# Mutating a nanobody against a Lachnospiraceae DUF2577 protein

The starting design is a nanobody that sits with CDR2 against a helix of its target and CDR3 against neighbouring strands. The target is a DUF2577 domain-containing protein from unclassified Lachnospiraceae, possibly just one domain of it. Nothing here was measured in a lab: the structures are predicted, and each effect is judged from the computed interface.

Target sequence: MKKKILDLMKTEFLKNLSLADLELLEGEEGEIKKRDANGIETGDIEHFAKILVEVKKGNGALSRLQIPVKIPNGKLKFKSEEIENGTQSYLVYFKDLEISFIDSKGNAYFRAKDYEIEEDKNDDFK

Starting nanobody, numbered sequentially rather than by an antibody scheme: DVQLQASGGGSVQAGGSLRLSCVASQNIDENVLLGWYRQVPGSQRERVALILDDISSYAGSVEGRFTISRDNAKNSIYLQMNNLKPEDSAVYYCRAPLLSKYWGQGTQVTVSS

The predicted pose of the binder on its target:
């Protein structure tokens, strides 16, 4: 019963987050060494991208929320220096955004299958 | 790439209404994120409304006046625009941002005072 209600709340939250104006703040690529069922490294490496987005102002209670999202097997689709020096501003759309787990402290960890970016030259909506 | 064709623009007096339509070239379902955008000459495109499944979001400038909706049986989304203002004059575009990078043709909306 309680588990089903939590799943519904996650679903509605993720829909609303997917519809928000998400500004790209930064990103990085990383690697995780894969392990077998016995905890022994297999020699395989899982690549991922992790991007940080911020909900733009004017989105109610979600405004200014910063969310790191992991993209398994993903790559960055932008040059980090363009974001850091302010020459480009991007909005982000996530494909299949989900909460992969919530830890014992209540922190949510987000994942998406993929993402797309859109140039945002109208900074008035920030 | 999914192609979307916007139509239904026209000229209307301030306070009037228009309903824009957008037909997709491929099946769209409730899991496809879709949106309406507009561009005033000399300005960047701005996002007007998004829809995903049964929920939608709007730019603050149009909230309460515009309604985005979808009809999956017709592979279409719509934008009902009520209480139109001269500042709503723009070329309107529809897009599935996760499925296409290209904007396609827009439809002109002109609101006279």
């Amino acid at each position: 019963m309680k588990k089903k209600i939590l799943d519904l709340m996650k679903t509605e939250f993720l829909k609303n987050l997917s519809l928000a104006d998400l500004e790209l703040l930064e990103g990085e690529e990383g690697e995780i060494k894969k392990r077998d069922a016995n905890g022994i490294e297999t020699g395989d490496i899982e690549h991922f991208a992790k991007i940080l987005v911020e909900v733009k102002k004017g989105n109610g209670a979600l405004s200014r929320l910063q969310i790191p999202v992991k993209i398994p097997n993903g790559k960055l689709k932008f040059k980090s220096e363009e974001i850091e020096n302010g020459t480009q501003s991007y909005l982000v759309y996530f494909k299949d955004l989900e909460i992969s787990f919530i830890d014992s402290k209540g922190n949510a960890y987000f994942r998406a299958k993929d993402y797309e970016i859109e140039e945002d030259k109208n900074d008035d909506f920030k | 790439d999914v192609q979307l064709q916007a139509s239904g623009g026209g000229s209307v007096q301030a306070g009037g209404s228009l309903r824009l339509s957008c037909v997709a070239s491929q099946n769209i379902d409730e899991n496809v994120l879709l949106g309406w955008y507009r561009q005033v000459p000399g300005s960047q495109r701005e996002r007007v409304a998004l829809i995903l499944d049964d929920i939608s979001s709007y730019a603050g400038s149009v909230e309460g006046r515009f309604t985005i909706s979808r009809d999956n049986a017709k592979n279409s989304i719509y934008l009902q625009m009520n209480n139109l203002k001269p500042e709503d004059s723009a070329v309107y575009y529809c897009r599935a941002p996760l499925l296409s990078k290209y904007w396609g043709q827009g439809t002109q909306v002109t609101v006279s005072s």

In CDR2, Leu50, Leu52 and Ile55 gather around the target's Leu19, while Asp53 and Asp54 pair with its Lys15. The target's Tyr93 lies against Leu33 of CDR1 and Pro97 and Leu98 of CDR3. The nanobody's Arg95 and framework Arg47 form salt bridges to the target's Glu118 and Asp21, respectively.

## S57Y

With S57Y in CDR2, the design ranks far worse than the start. Ser57 hydrogen-bonds to the backbone of the target's Leu19, whereas the tyrosine variant cannot be placed reliably on the target. A broad, rigid ring may be hard to fit here, though there are no dependable contacts to confirm that.

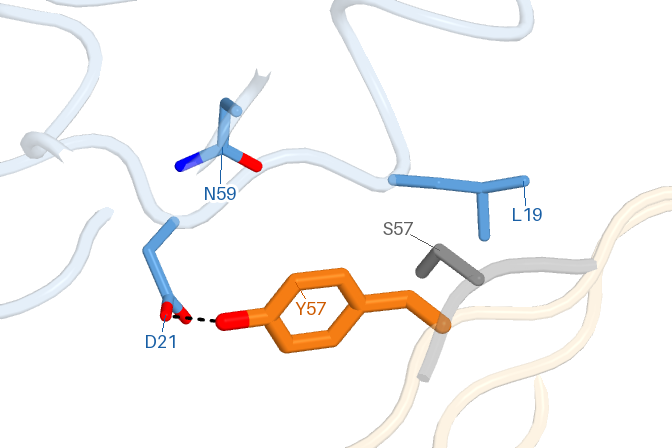
S57Y beside the target's Leu19, Asp21 and Asn59, with the old side chain gray, the new one orange and target residues blue. Dashes in these pictures mark polar contacts in a single prediction; a bond that most other predictions lack is treated as absent in the text.

## I55A

I55A in CDR2 gives a better predicted binder and becomes the best design so far. Ile55 touches the target's Lys15, Asn16 and Leu19, while alanine keeps only Lys15, and the nanobody's Asp53 also loses its packing against that lysine. Fewer contacts do not explain a gain, but perhaps the branched side chain crowds the helix.

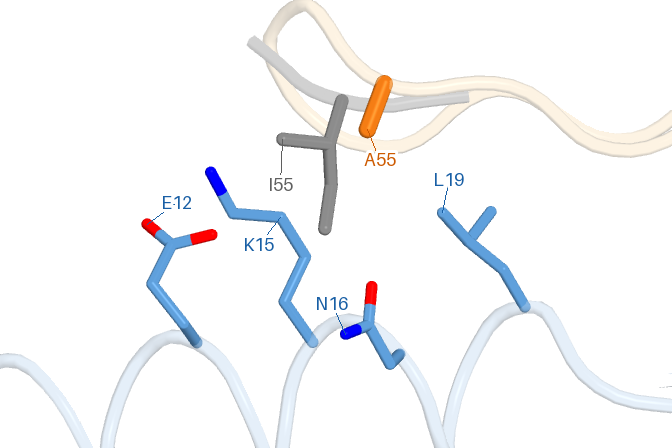
I55A with the target's Glu12, Lys15, Asn16 and Leu19.

## L52F

Added to the Ala55 design, L52F ranks worse. The ring keeps this CDR2 position's contacts with the target's Lys15 and Leu19 and adds Ser18, and the nanobody's Asp53 leans on Lys15 again. These extra contacts leave the decline unexplained, and Leu52 stays.

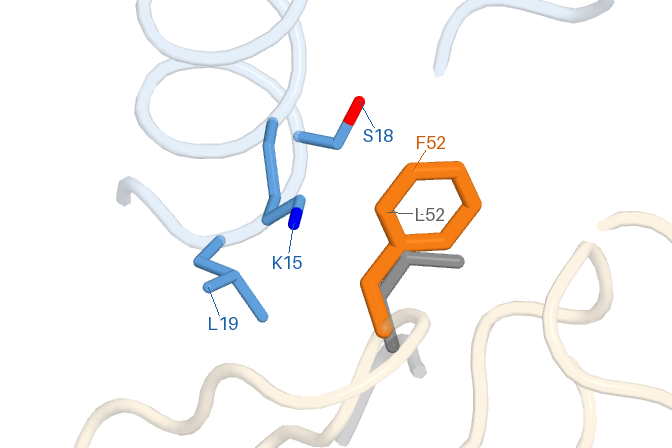
L52F with the target's Lys15, Ser18 and Leu19.

## P97F/L99E

Together, the CDR3 mutations P97F/L99E are predicted to stabilize the complex, and both are carried forward. Phe97 meets the target's Tyr93, as proline did, but offers it an aromatic surface. Leu99 had no persistent partner, whereas Glu99 forms a salt bridge with the target's Lys95.

The framework contacts shift too. Tyr37 moves its hydrogen bond from the target's Tyr93 to Glu118, and Arg45 gains a backbone hydrogen bond to Lys121. Arg47 gives up packing against Tyr93 and a bond to the Ala20 backbone, and pairs with Asp123. This comparison cannot divide the credit between the mutations.

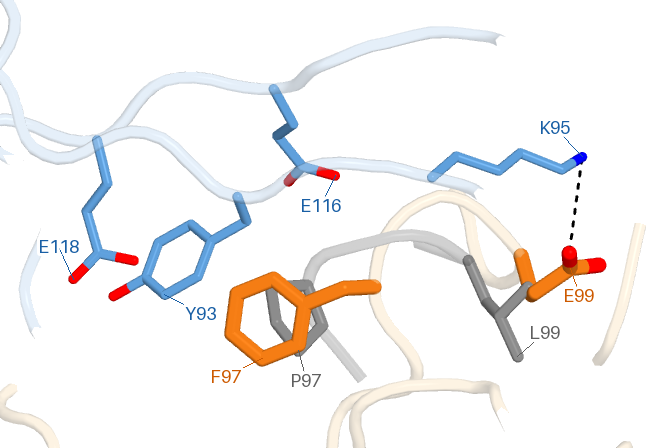
P97F/L99E with the target's Tyr93, Lys95, Glu116 and Glu118.

## V32S

V32S in CDR1 makes a poorer predicted binder than the best design so far, so valine remains. Neither side chain has a lasting contact with the target. The nanobody's Leu50 and Leu52 gain contact with the target's Leu19, but Arg45 loses Lys121, and Arg47 loses Asp123 and Phe125. The effect looks indirect, perhaps because valine helps hold the loop's shape.

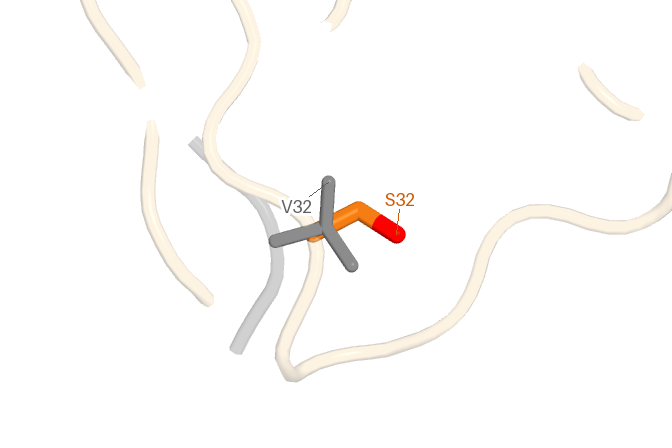
V32S, with no target residue near enough to be drawn.

## L33T

Next door, L33T ranks far worse and is dropped. Leu33 rests against the target's Tyr93, and with threonine the prediction yields no trustworthy binding mode. A shorter, more polar side chain probably cannot supply the same hydrophobic cover for the ring.

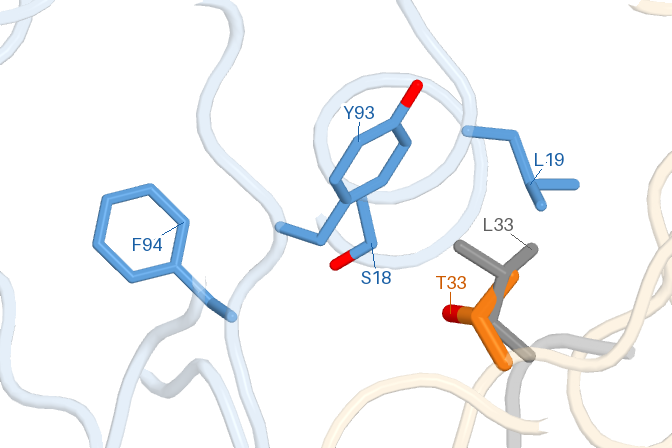
L33T with the target's Ser18, Leu19, Tyr93 and Phe94.

## F97I

F97I is predicted to destabilize the complex greatly, and Phe97 is kept. Isoleucine still touches the target's Tyr93, but the salt bridge from the nanobody's Arg95 to Glu118 disappears, while Leu52 picks up Leu19. Hydrophobicity alone seems insufficient here, and a branch so near the backbone may disturb how CDR3 sits.

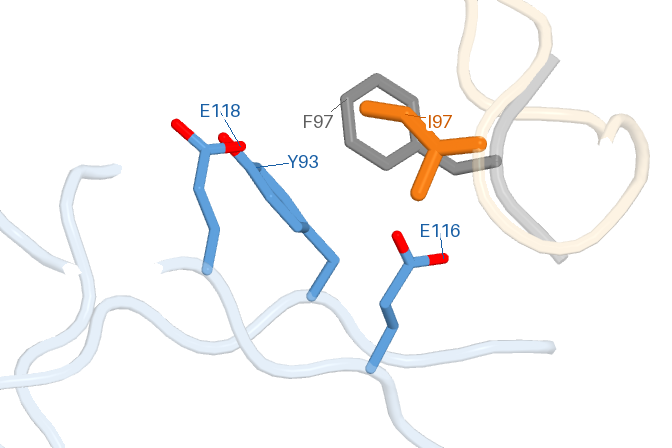
F97I with the target's Tyr93, Glu116 and Glu118.

## S56M

The S56M design ranks worse, leaving serine in this CDR2 position. Both residues only graze the target's Leu19, so the longer side chain finds nothing more to hold. Elsewhere, the nanobody's Asn31 gains a hydrogen bond to Asp96 and Leu52 meets Leu19, but Asp54 comes close to the target's Glu12. Repulsion between those acids may contribute.

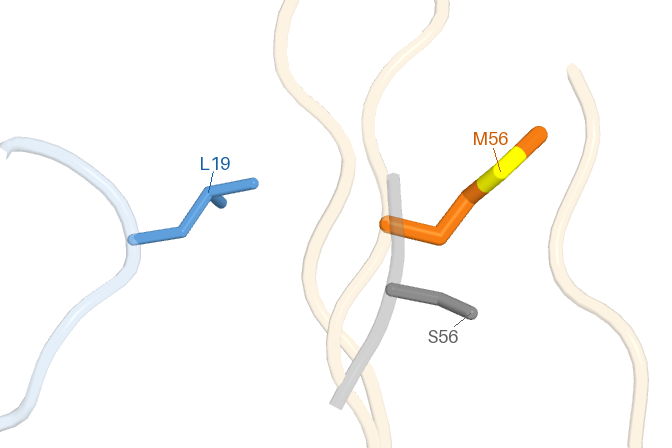
S56M with the target's Leu19.

## S57R

S57R produces a far better predicted binder and takes over as the best design so far. In the preceding best, Ser57 lies against the target's Phe125. Arginine hydrogen-bonds to the backbones of Leu19 and Phe125, runs alongside both residues and Lys126, and forms a salt bridge with Asp21. The nanobody's Glu63 also comes to touch Lys126.

Long, flexible and positively tipped, arginine appears to tie the end of the helix to the target's C-terminal tail.

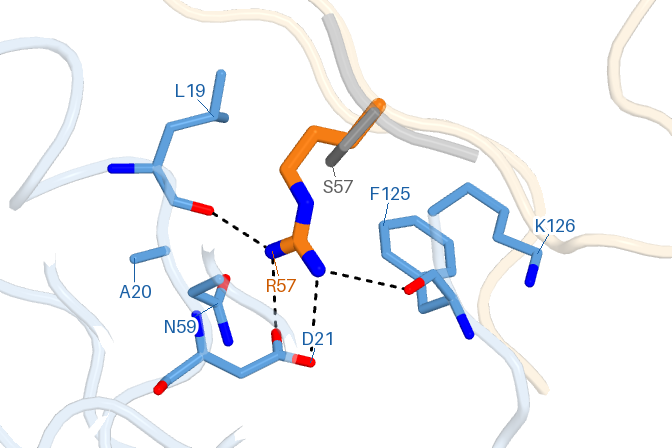
S57R with the target's Leu19, Ala20, Asp21, Asn59, Phe125 and Lys126.

## E99D

E99D ranks about level with the Arg57 design, so Glu99 is retained. The shorter acid still pairs with the target's Lys95, although the nanobody's Leu98 loses contact with Phe94. Either length seems adequate, plausibly because lysine is flexible enough to meet both.

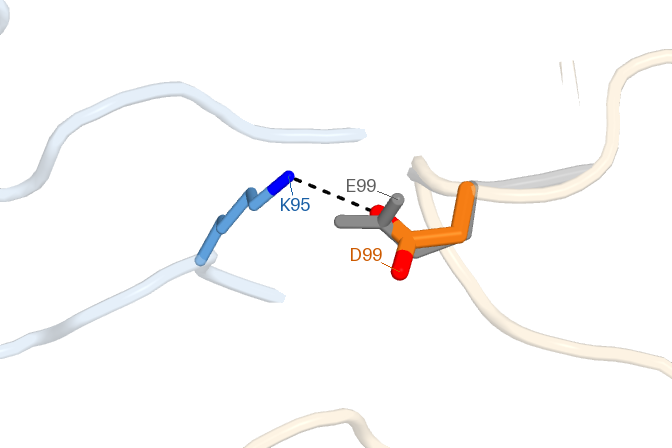
E99D with the target's Lys95.

## L98I

L98I is predicted to destabilize the complex and is not adopted. Leu98 nestles among the target's Phe94, Lys95, Asp114, Tyr115 and Glu116, with a backbone hydrogen bond to Glu116. Isoleucine merely brushes Lys95 and Glu116, and the nanobody's Glu99 loses its salt bridge. As these residues are isomers, the position of the branch is the likely problem.

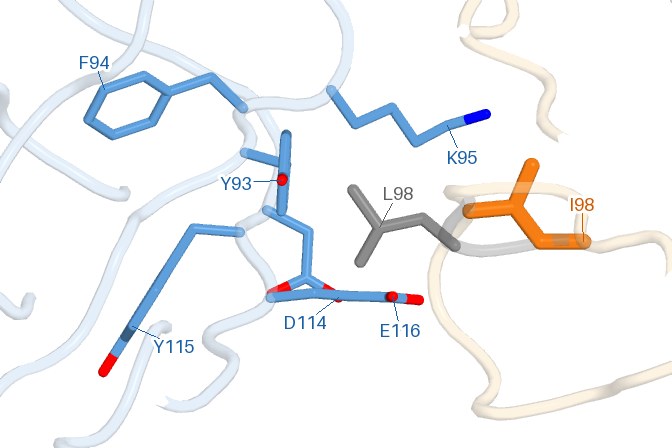
L98I with the target's Tyr93, Phe94, Lys95, Asp114, Tyr115 and Glu116.

## R57N

R57N gives a much poorer predicted binder, and arginine stays. Asparagine preserves the hydrogen bond to the target's Leu19 backbone but loses Asp21, Phe125 and Lys126. The nanobody's Arg47 and Leu50 also let go of the tail, Leu52 shifts from Ser18 to Leu19, and Asp54 approaches the like-charged Glu12. A short, neutral hydrogen-bonding group apparently cannot bridge this site.

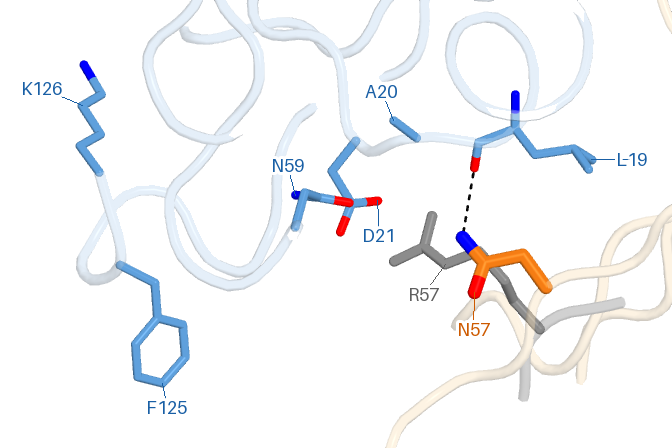
R57N with the target's Leu19, Ala20, Asp21, Asn59, Phe125 and Lys126.

## A55T/L98I

The pair A55T/L98I ranks worse than the best design so far, and neither mutation is kept. Thr55 adds the target's Leu19 to alanine's contact with Lys15, while Leu52 trades Ser18 for Leu19. Ile98 makes a backbone hydrogen bond to Lys95 but lacks leucine's packing, and Glu99 again loses its salt bridge. Since L98I ranks worse alone, it could account for the result, leaving threonine's effect uncertain.

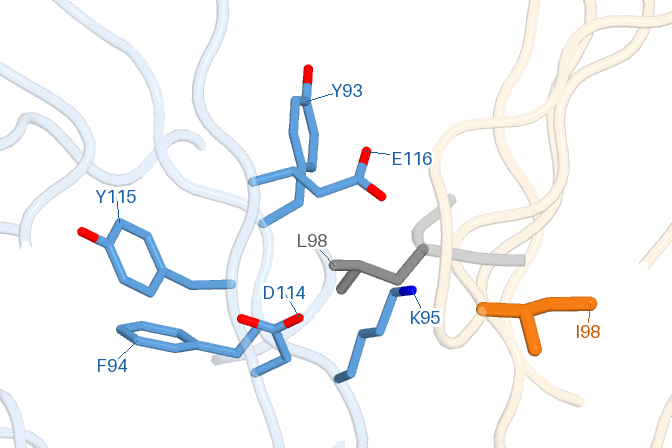
The L98I half of the pair, with the target's Tyr93, Phe94, Lys95, Asp114, Tyr115 and Glu116.

## L52Y

L52Y leaves the ranking essentially unchanged, so leucine stays. Tyrosine keeps the contacts with the target's Lys15 and Ser18 and adds Leu19, while the nanobody's Asp53 loses its salt bridge to Lys15. The gain and loss may cancel. Phenylalanine was tried in an earlier background, so its poorer showing cannot be put down to the missing hydroxyl.

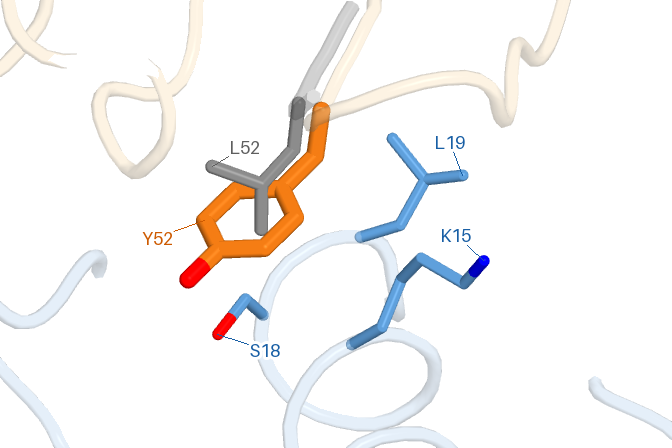
L52Y with the target's Lys15, Ser18 and Leu19.

## R57E

Reversing the charge with R57E is predicted to destabilize the complex severely, and the mutation is discarded. Arginine's network shrinks to a glancing contact with the target's Leu19. The nanobody's Arg47 loses Asp123, Tyr58 loses its backbone bond with Lys126, and Leu52 again moves from Ser18 to Leu19. An acid is probably ill suited to sit near the target's Asp21 and backbone carbonyls.

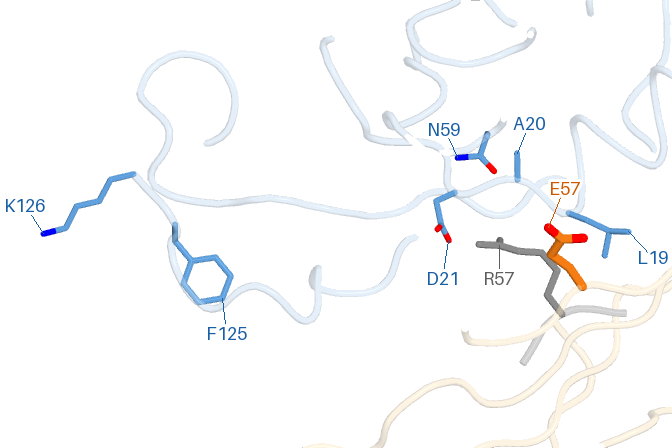
R57E with the target's Leu19, Ala20, Asp21, Asn59, Phe125 and Lys126.

## F97N

With F97N, the design ranks far worse and is set aside. Asparagine touches the target's Lys95 in place of Tyr93. The nanobody's Leu98 loses both Phe94 and its backbone bond to Glu116, and Glu99 no longer pairs with Lys95. Taken with F97I, this suggests that the aromatic ring helps seat the surrounding CDR3 residues.

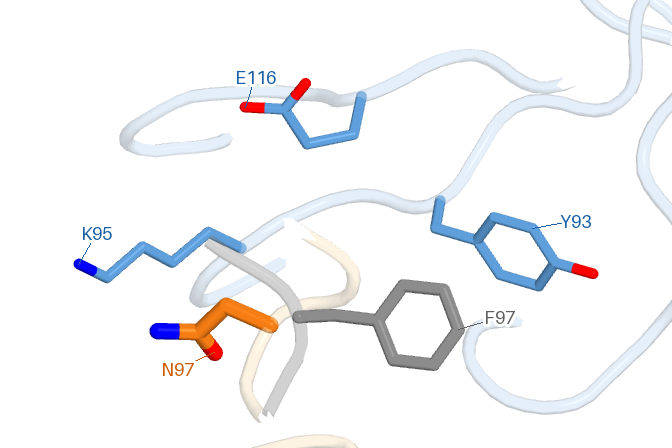
F97N with the target's Tyr93, Lys95 and Glu116.

## The best design

The overall best carries I55A/S57R/P97F/L99E. It is a far better predicted binder than the start, and its interface is modelled with confidence.

Final nanobody: DVQLQASGGGSVQAGGSLRLSCVASQNIDENVLLGWYRQVPGSQRERVALILDDASRYAGSVEGRFTISRDNAKNSIYLQMNNLKPEDSAVYYCRAFLESKYWGQGTQVTVSS

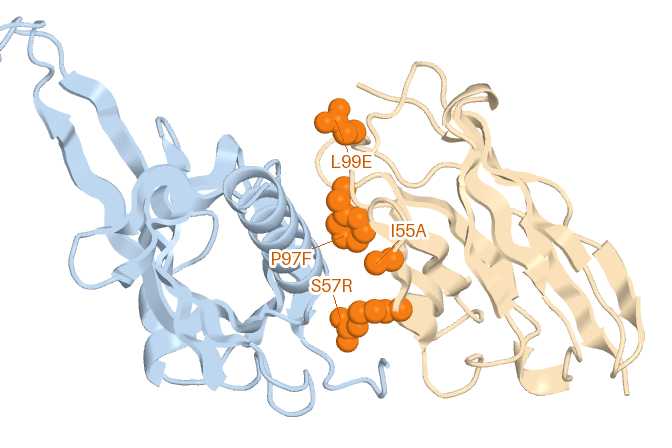
The whole final complex, with the target pale blue, the nanobody pale orange and side chains that differ from the start as orange spheres.

## What this target wants from a binder

On the strands, the predictions favor the nanobody's Leu33 and an aromatic Phe97 against the target's Tyr93, with Leu98 fitted among Phe94, Lys95 and Asp114 to Glu116. Glutamate or aspartate at 99 can pair with Lys95. Threonine at 33, isoleucine or asparagine at 97, and isoleucine at 98 are best avoided.

Between the helix and the tail, they strongly favor arginine at 57, which reaches the target's Leu19, Asp21, Phe125 and Lys126. Tyrosine, asparagine and glutamate all fare badly there. The nanobody's Arg47 and Arg95 also meet acidic partners, and Asp53 and Asp54 meet Lys15, though these positions were never mutated.

Along the helix, extra bulk brings no predicted benefit: alanine is preferred to isoleucine at 55, serine to methionine at 56, and neither aromatic improves on Leu52. The predictions also favor keeping Val32 over serine, even though it has no steady hold on the target.